Reshaping a nanobody's interface with a Neisseria cyclophilin-like protein

The target is a cyclophilin-like domain-containing protein from Neisseria, possibly just one domain of it. The binding site spans strands and loops that mix aromatic, aliphatic and acidic side chains.

Target sequence: MQLTINNRSFTADLADTAAAQELRRLLPLTLTLQDHLGNEKHAPLPRSLPRNDSRPGRIEAGDVMLWQGDTIVVFYESFDSAYSYTRLGKIRDIEGLKQAVGKGAVDILFAAE

Starting binder, a nanobody: QVQLQESGGGLVQAGGSLRLSCAASGRTSSLKVFAWFRQTPGKEREFVAAIRLDTGYTLYADSVKGRLTISRGNAKNTVSLQMNVLKPDDTAVYYCAADEDLGFPKYSYWGQGTQVTVSS

In silico complex, binder last:
Amino acid sequence: MQLTINNRSFTADLADTAAAQELRRLLPLTLTLQDHLGNEKHAPLPRSLPRNDSRPGRIEAGDVMLWQGDTIVVFYESFDSAYSYTRLGKIRDIEGLKQAVGKGAVDILFAAE
Amino acid sequence: QVQLQESGGGLVQAGGSLRLSCAASGRTSSLKVFAWFRQTPGKEREFVAAIRLDTGYTLYADSVKGRLTISRGNAKNTVSLQMNVLKPDDTAVYYCAADEDLGFPKYSYWGQGTQVTVSS
Repeated sequence: MQLTINNRSFTADLADTAAAQELRRLLPLTLTLQDHLGNEKHAPLPRSLPRNDSRPGRIEAGDVMLWQGDTIVVFYESFDSAYSYTRLGKIRDIEGLKQAVGKGAVDILFAAE
Repeated sequence: QVQLQESGGGLVQAGGSLRLSCAASGRTSSLKVFAWFRQTPGKEREFVAAIRLDTGYTLYADSVKGRLTISRGNAKNTVSLQMNVLKPDDTAVYYCAADEDLGFPKYSYWGQGTQVTVSS
């Protein structure tokens, strides 16, 4: 899965989850993602995806997660967390990701490779 | 177990200023973020501002950017909201919120709220 963010491209490996398979069927998607706390961008999906929640214990920059079946979350900072997510994917090379997403809201094109 | 108490609300004329304060008590050592929300009758709570305790990173709703400023208070585990150039649309109950996690989307602890009324 390719993410295009402010004229930059990032490649994410899709997770082996039913949610990631269903996400692929929604591509291409352009979403306006809102910032949470300078660590993640999030947006509602056009429909709910199958949940298979797990608690990673630590979020890593580049993680792409599903919150509560209906919200895509792109993390760009690493931190410890007690929350559970369904895995959607992981960005391979996070260099420049934080700069690309910037502050505030950002448009991301999610596309098939 | 964290308790939050807001203070500093009241009545003010349009164009005026108020400073809200929120104090956290209890098991506060694990708190990572404070936020302010506001709510008018019949509407959902609206995000106003947040501050991360680890970095000092601040985030504001577009509707308040440039007029409201969130900052750490003088005492540990306190946060302030400086409110300048107030408009009648800023009339609401203002809630302090806090959490021990930076993950989307929730705040686990909430205060009881303080009323801010801006008269035209």

All structures and effects on binding described here come from computation rather than experiment.

At the start, the binder's CDR3 loop lies across target His36, Glu40, His42 and Trp67 and the loop from Phe79 to Tyr85, while CDR1 and CDR2 meet target Leu37. Each trial alters the working design, the best so far, and is compared with it.

The first trial changes binder tyrosine 57 to phenylalanine, proline 105 to phenylalanine and tyrosine 107 to isoleucine, and the modelled interface deteriorates sharply. Phe57 lacks the hydroxyl for Tyr57's hydrogen bond to target Asp35, and Phe105 may crowd target Trp67, where proline rested. No reliable pose emerges, so both explanations are conjecture.

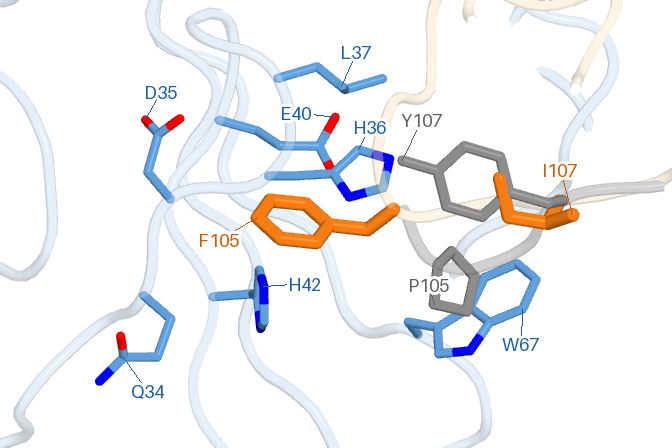
Proline 105 to phenylalanine and tyrosine 107 to isoleucine, overlaid on the earlier pose near target His36 and Trp67, with old side chains gray, new ones orange and target residues blue. Here and below, any dashes link polar atoms that lie close in one sampled model; the text goes by what most predictions agree on, which may be fewer bonds.

Changing arginine 52 to tyrosine, phenylalanine 104 to isoleucine and tyrosine 107 to tryptophan is predicted to diminish binding greatly. The binder cannot be placed with confidence. Losing Arg52's salt bridge to target Glu77 is a plausible cause, though the replacements cannot be separated.

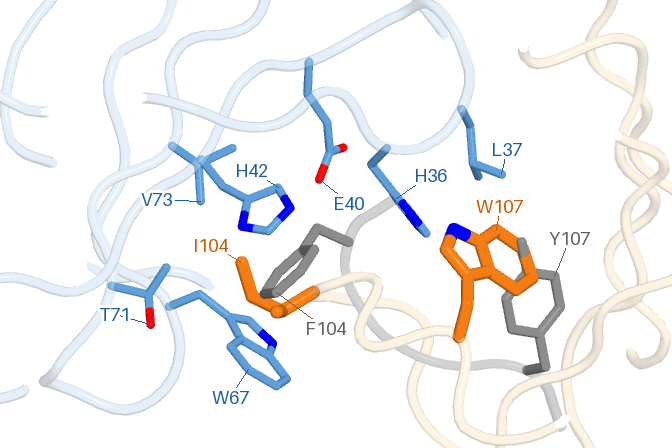
Phenylalanine 104 to isoleucine and tyrosine 107 to tryptophan near target His36, Leu37 and Trp67.

Leucine 102 to asparagine, paired with phenylalanine 104 to isoleucine, is predicted to destabilize the complex severely. Leu102 lay against target Leu37 and Phe79, nonpolar neighbours that probably suit an amide poorly, but the new arrangement is uncertain.

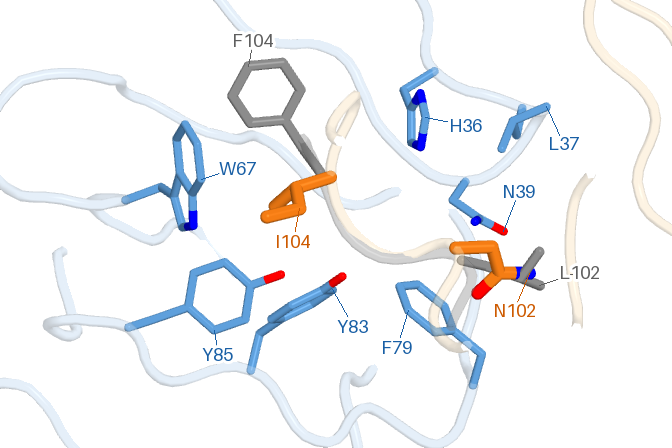
Leucine 102 to asparagine and phenylalanine 104 to isoleucine near target Leu37, Trp67 and Phe79.

Phenylalanine 104 to histidine leaves the modelled interface about level and is not kept. The new residue retains the backbone hydrogen bonds to target Glu40 and Tyr85 and adds a side-chain bond to Glu40, but stops packing against His36, Glu40 and Thr71. The polar gain may offset the lost packing.

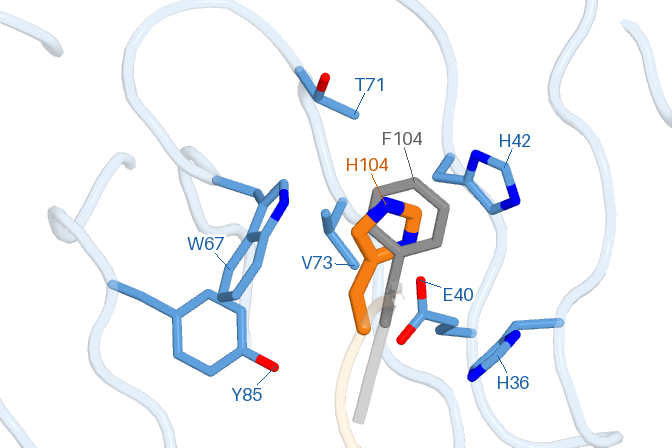
Phenylalanine 104 to histidine among target Glu40, His42 and Trp67.

With aspartate 101 to glutamate, the modelled interface deteriorates greatly. Asp101 hydrogen-bonded to target Ser81 and the backbone of Ala82. The variant has the same charge yet no dependable pose, suggesting that these bonds need the shorter reach of aspartate.

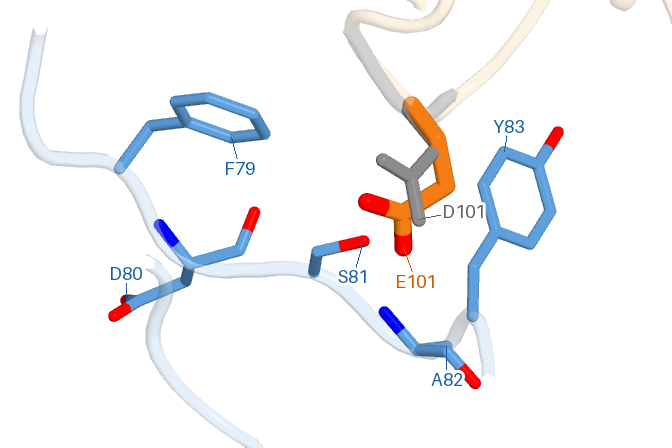
Aspartate 101 to glutamate, overlaid on the earlier pose beside target Ser81, Ala82 and Tyr83.

Phenylalanine 104 to isoleucine with proline 105 to glycine is predicted to boost binding. Ile104 still contacts target His36, Glu40, His42 and Trp67, but gives up Thr71, Val73 and the backbone hydrogen bonds. Gly105 only grazes target Trp67 and Tyr83, and binder Leu102 leaves target Leu37. These losses do not explain the gain, although glycine may let the loop settle with less strain. This becomes the working design.

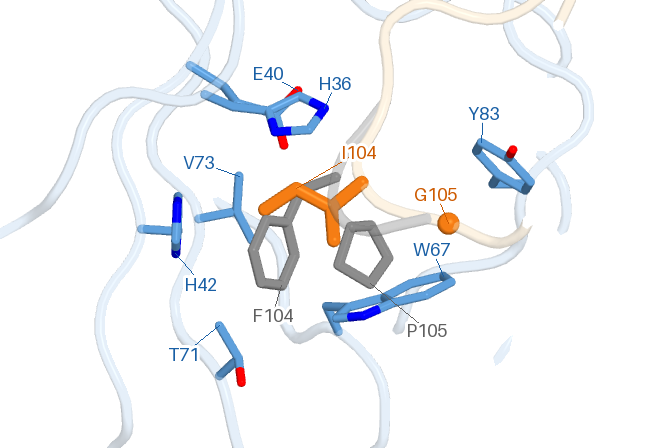
Phenylalanine 104 to isoleucine and proline 105 to glycine near target His42, Trp67 and Tyr83.

Tried alone, leucine 102 to asparagine is predicted to diminish binding steeply. Leu102 packed against target Phe79 while its backbone bonded to His36 and Asn39. No credible pose remains, so the hydrophobic side chain may be what holds that backbone in position.

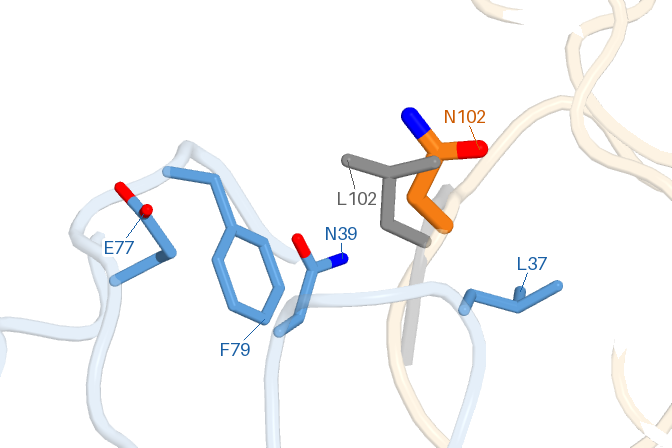
Leucine 102 to asparagine beside target Asn39 and Phe79.

The next trial changes tyrosine 57 to aspartate, isoleucine 104 to leucine and lysine 106 to aspartate, and the modelled interface improves. Asp57 keeps contact with target Leu37 but loses Gly38 and the bond to Asp35. Leu104 loses packing with target Glu40, and Asp106 preserves a backbone bond to target Tyr83. The contacts offer no clear reason for the improvement, and all three replacements carry forward.

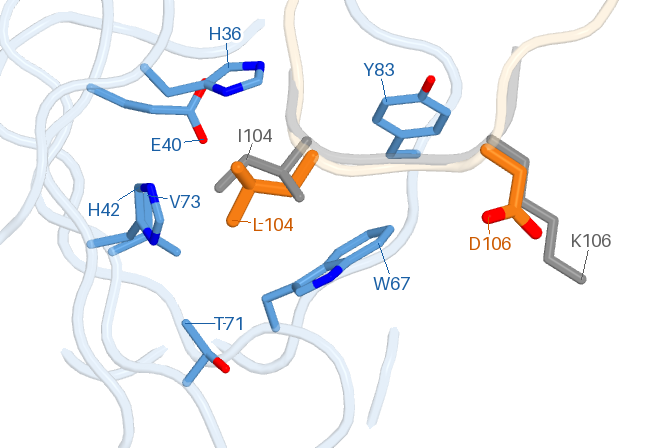
Isoleucine 104 to leucine and lysine 106 to aspartate near target His42, Trp67 and Tyr83.

Together, leucine 104 to tyrosine, glycine 105 to serine and aspartate 106 to tyrosine are predicted to destabilize the complex greatly. Enlarging consecutive residues may overfill the space by target Trp67 and Tyr83, though there is no trustworthy pose to check.

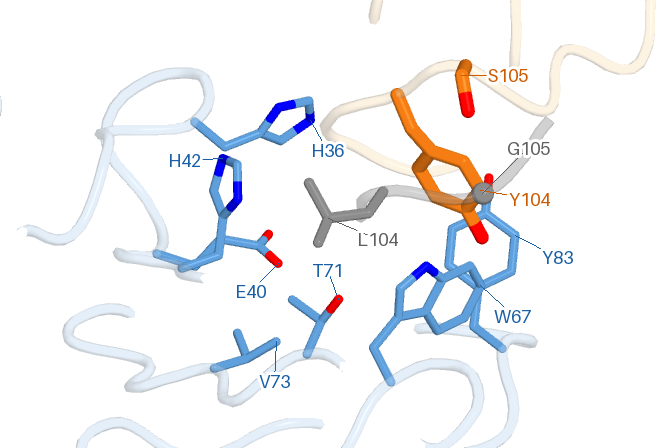
Leucine 104 to tyrosine and glycine 105 to serine, overlaid on the earlier pose near target Trp67 and Tyr83.

Valine 33 to isoleucine, aspartate 99 to lysine and leucine 104 to isoleucine are predicted to stabilize the complex. Ile33 stays against target Leu37, now joined by binder Leu59. Lys99 hydrogen-bonds to target Tyr83 as aspartate did, and Ile104 regains target Glu40, while binder Gly103 loses its backbone bond to target His36. Fuller packing may outweigh that loss, though no single replacement can take the credit. All enter the working design.

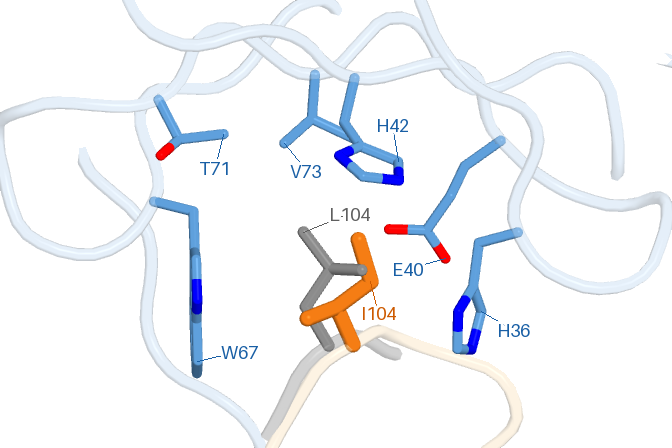
Leucine 104 to isoleucine among target His36, Glu40, His42 and Trp67.

On changing glycine 105 to glutamine, the modelled interface deteriorates badly. Glycine only brushed target Trp67 and Tyr83, yet its replacement leaves the binder's placement unresolved. A residue with little contact can still matter, perhaps here through its small size or backbone freedom.

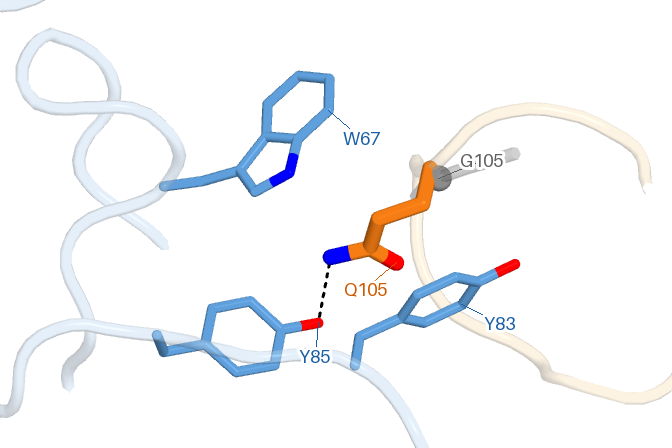
Glycine 105 to glutamine near target Trp67, Tyr83 and Tyr85.

Combining isoleucine 33 to valine, glycine 103 to alanine and isoleucine 104 to proline is predicted to diminish binding drastically. Proline restricts the backbone and might not reproduce Ile104's packing around target His42. Without a reliable pose, it is only a suspect.

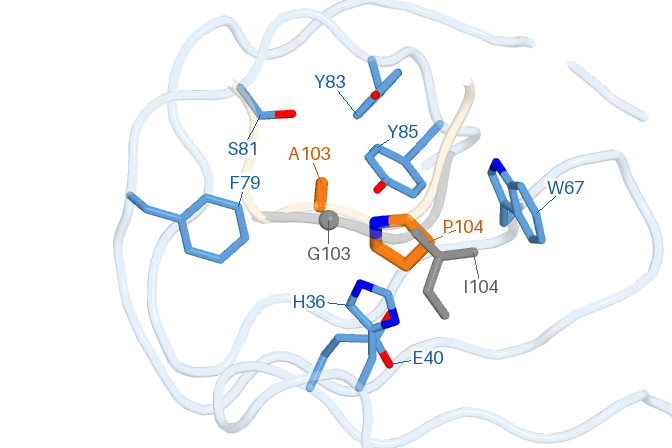
Glycine 103 to alanine and isoleucine 104 to proline near target Glu40, Phe79 and Tyr83.

Isoleucine 33 to leucine, arginine 52 to asparagine and leucine 102 to glutamate are predicted to destabilize the complex heavily. The geometry is uncertain, but the variant removes the salt-bridge partner of target Glu77 and puts a charge where leucine met target Phe79. Either could be costly.

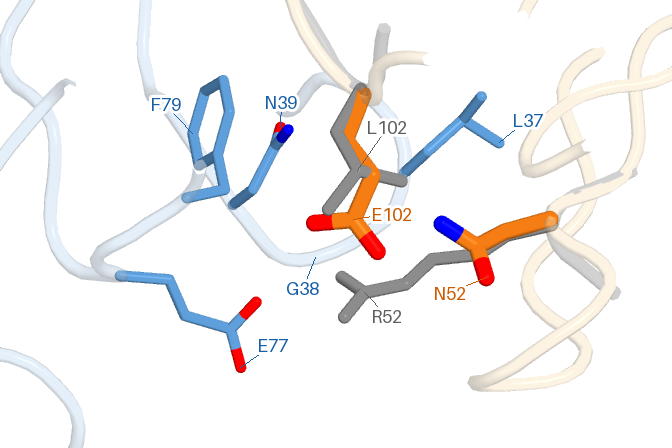
Arginine 52 to asparagine and leucine 102 to glutamate, overlaid on the earlier pose near target Glu77 and Phe79.

With glycine 103 to alanine alone, the modelled interface improves. Glycine made only glancing contact, whereas alanine packs against target Phe79 and Tyr83, and binder Ile104 gains a backbone bond to target Glu40. The methyl group appears to fill a small gap by the aromatic rings, so the earlier setback involving alanine probably depended on its companion replacements. Ala103 is kept.

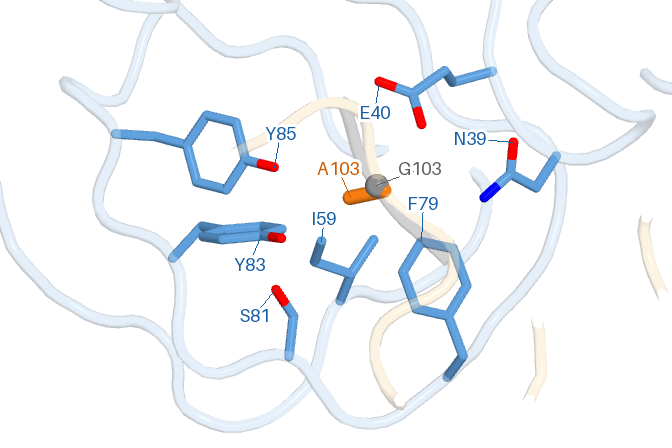
Glycine 103 to alanine beside target Phe79 and Tyr83.

Alanine 103 to leucine is predicted to diminish binding strongly. No convincing pose is found, which suggests that the gap by target Phe79 and Tyr83 accepts a methyl group but not a large branched side chain.

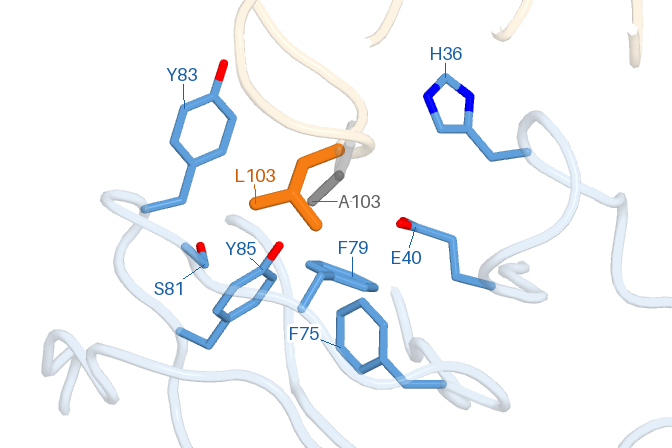
Alanine 103 to leucine among target Phe75, Phe79 and Tyr83.

Isoleucine 104 to phenylalanine leaves predicted binding essentially unchanged. The ring keeps target His36 and trades packing against Glu40 and His42 for Trp67. The backbone bond to Glu40 survives, and binder Lys99 gains packing with target Tyr83. These exchanges seem to balance, and Ile104 stays.

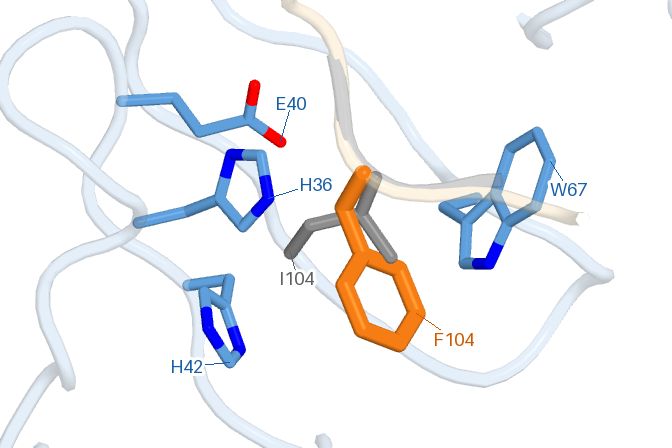
Isoleucine 104 to phenylalanine among target His36, Glu40, His42 and Trp67.

After leucine 102 to isoleucine, alanine 103 to lysine and glycine 105 to asparagine, the modelled interface deteriorates severely. The pose is in doubt and the cause is not isolated, but the result fits the earlier signs of limited room at binder positions 103 and 105.

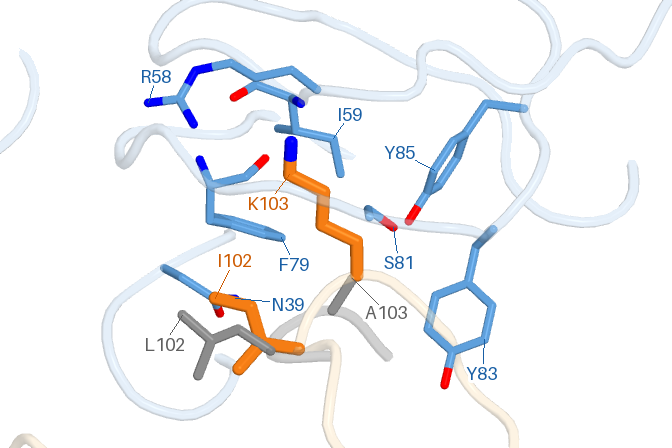
Leucine 102 to isoleucine and alanine 103 to lysine, overlaid on the earlier pose near target Phe79 and Tyr83.

Aspartate 57 to tyrosine with aspartate 101 to serine is predicted to destabilize the complex greatly. The binder has no well-defined placement. Since earlier designs accommodated Tyr57, the likelier cause is disruption of Asp101's bonds to target Ser81 and Ala82.

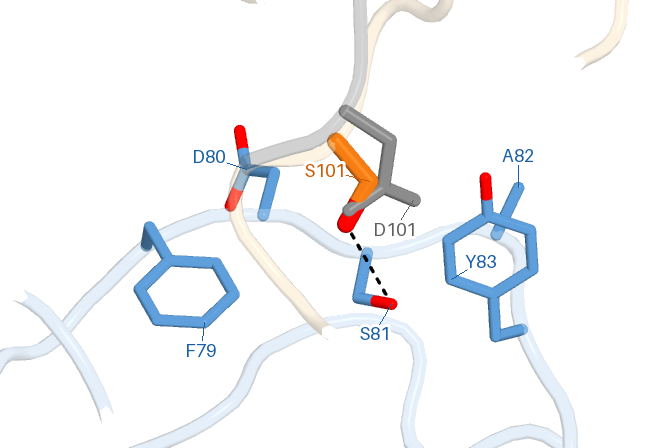
Aspartate 101 to serine beside target Ser81, Ala82 and Tyr83.

The best design overall is the working design reached with glycine 103 to alanine. It differs from the start by Ile33, Asp57, Lys99, Ala103, Ile104, Gly105 and Asp106, and its modelled interface is confidently placed and greatly improved.

Final sequence: QVQLQESGGGLVQAGGSLRLSCAASGRTSSLKIFAWFRQTPGKEREFVAAIRLDTGDTLYADSVKGRLTISRGNAKNTVSLQMNVLKPDDTAVYYCAAKEDLAIGDYSYWGQGTQVTVSS

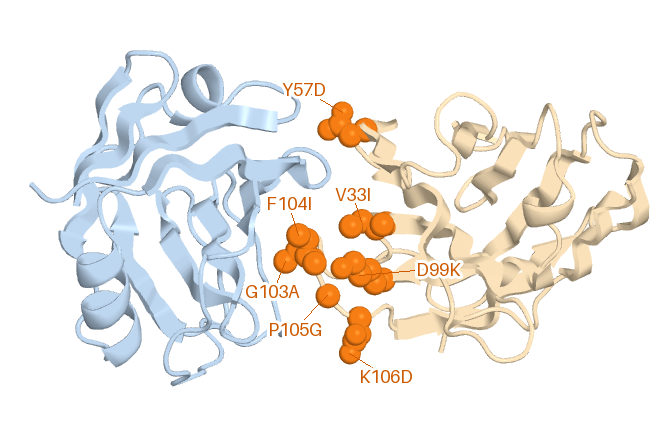
The whole final complex, with the target pale blue, the binder pale orange and side chains that differ from the start as orange spheres.

Against this target, the predictions favor a closely fitted CDR3. Binder position 101 suits a short aspartate bonded to target Ser81 and Ala82, position 102 a leucine against Phe79, and position 103 an alanine beside Phe79 and Tyr83. Binder position 104, facing target His36, Glu40 and His42, is more permissive, accommodating isoleucine, leucine, phenylalanine or histidine in different designs. Glycine is favored at 105, while positions 99 and 106 keep their bonds to target Tyr83 with either charge.

Around this core, the predictions favor surrounding target Leu37 with binder Ile33, Arg52, Asp57 and Leu59, and preserving Arg52's salt bridge to target Glu77, although that arginine is never replaced alone. They argue against lengthening Asp101, making position 102 polar, or placing bulky side chains at 103 or 105.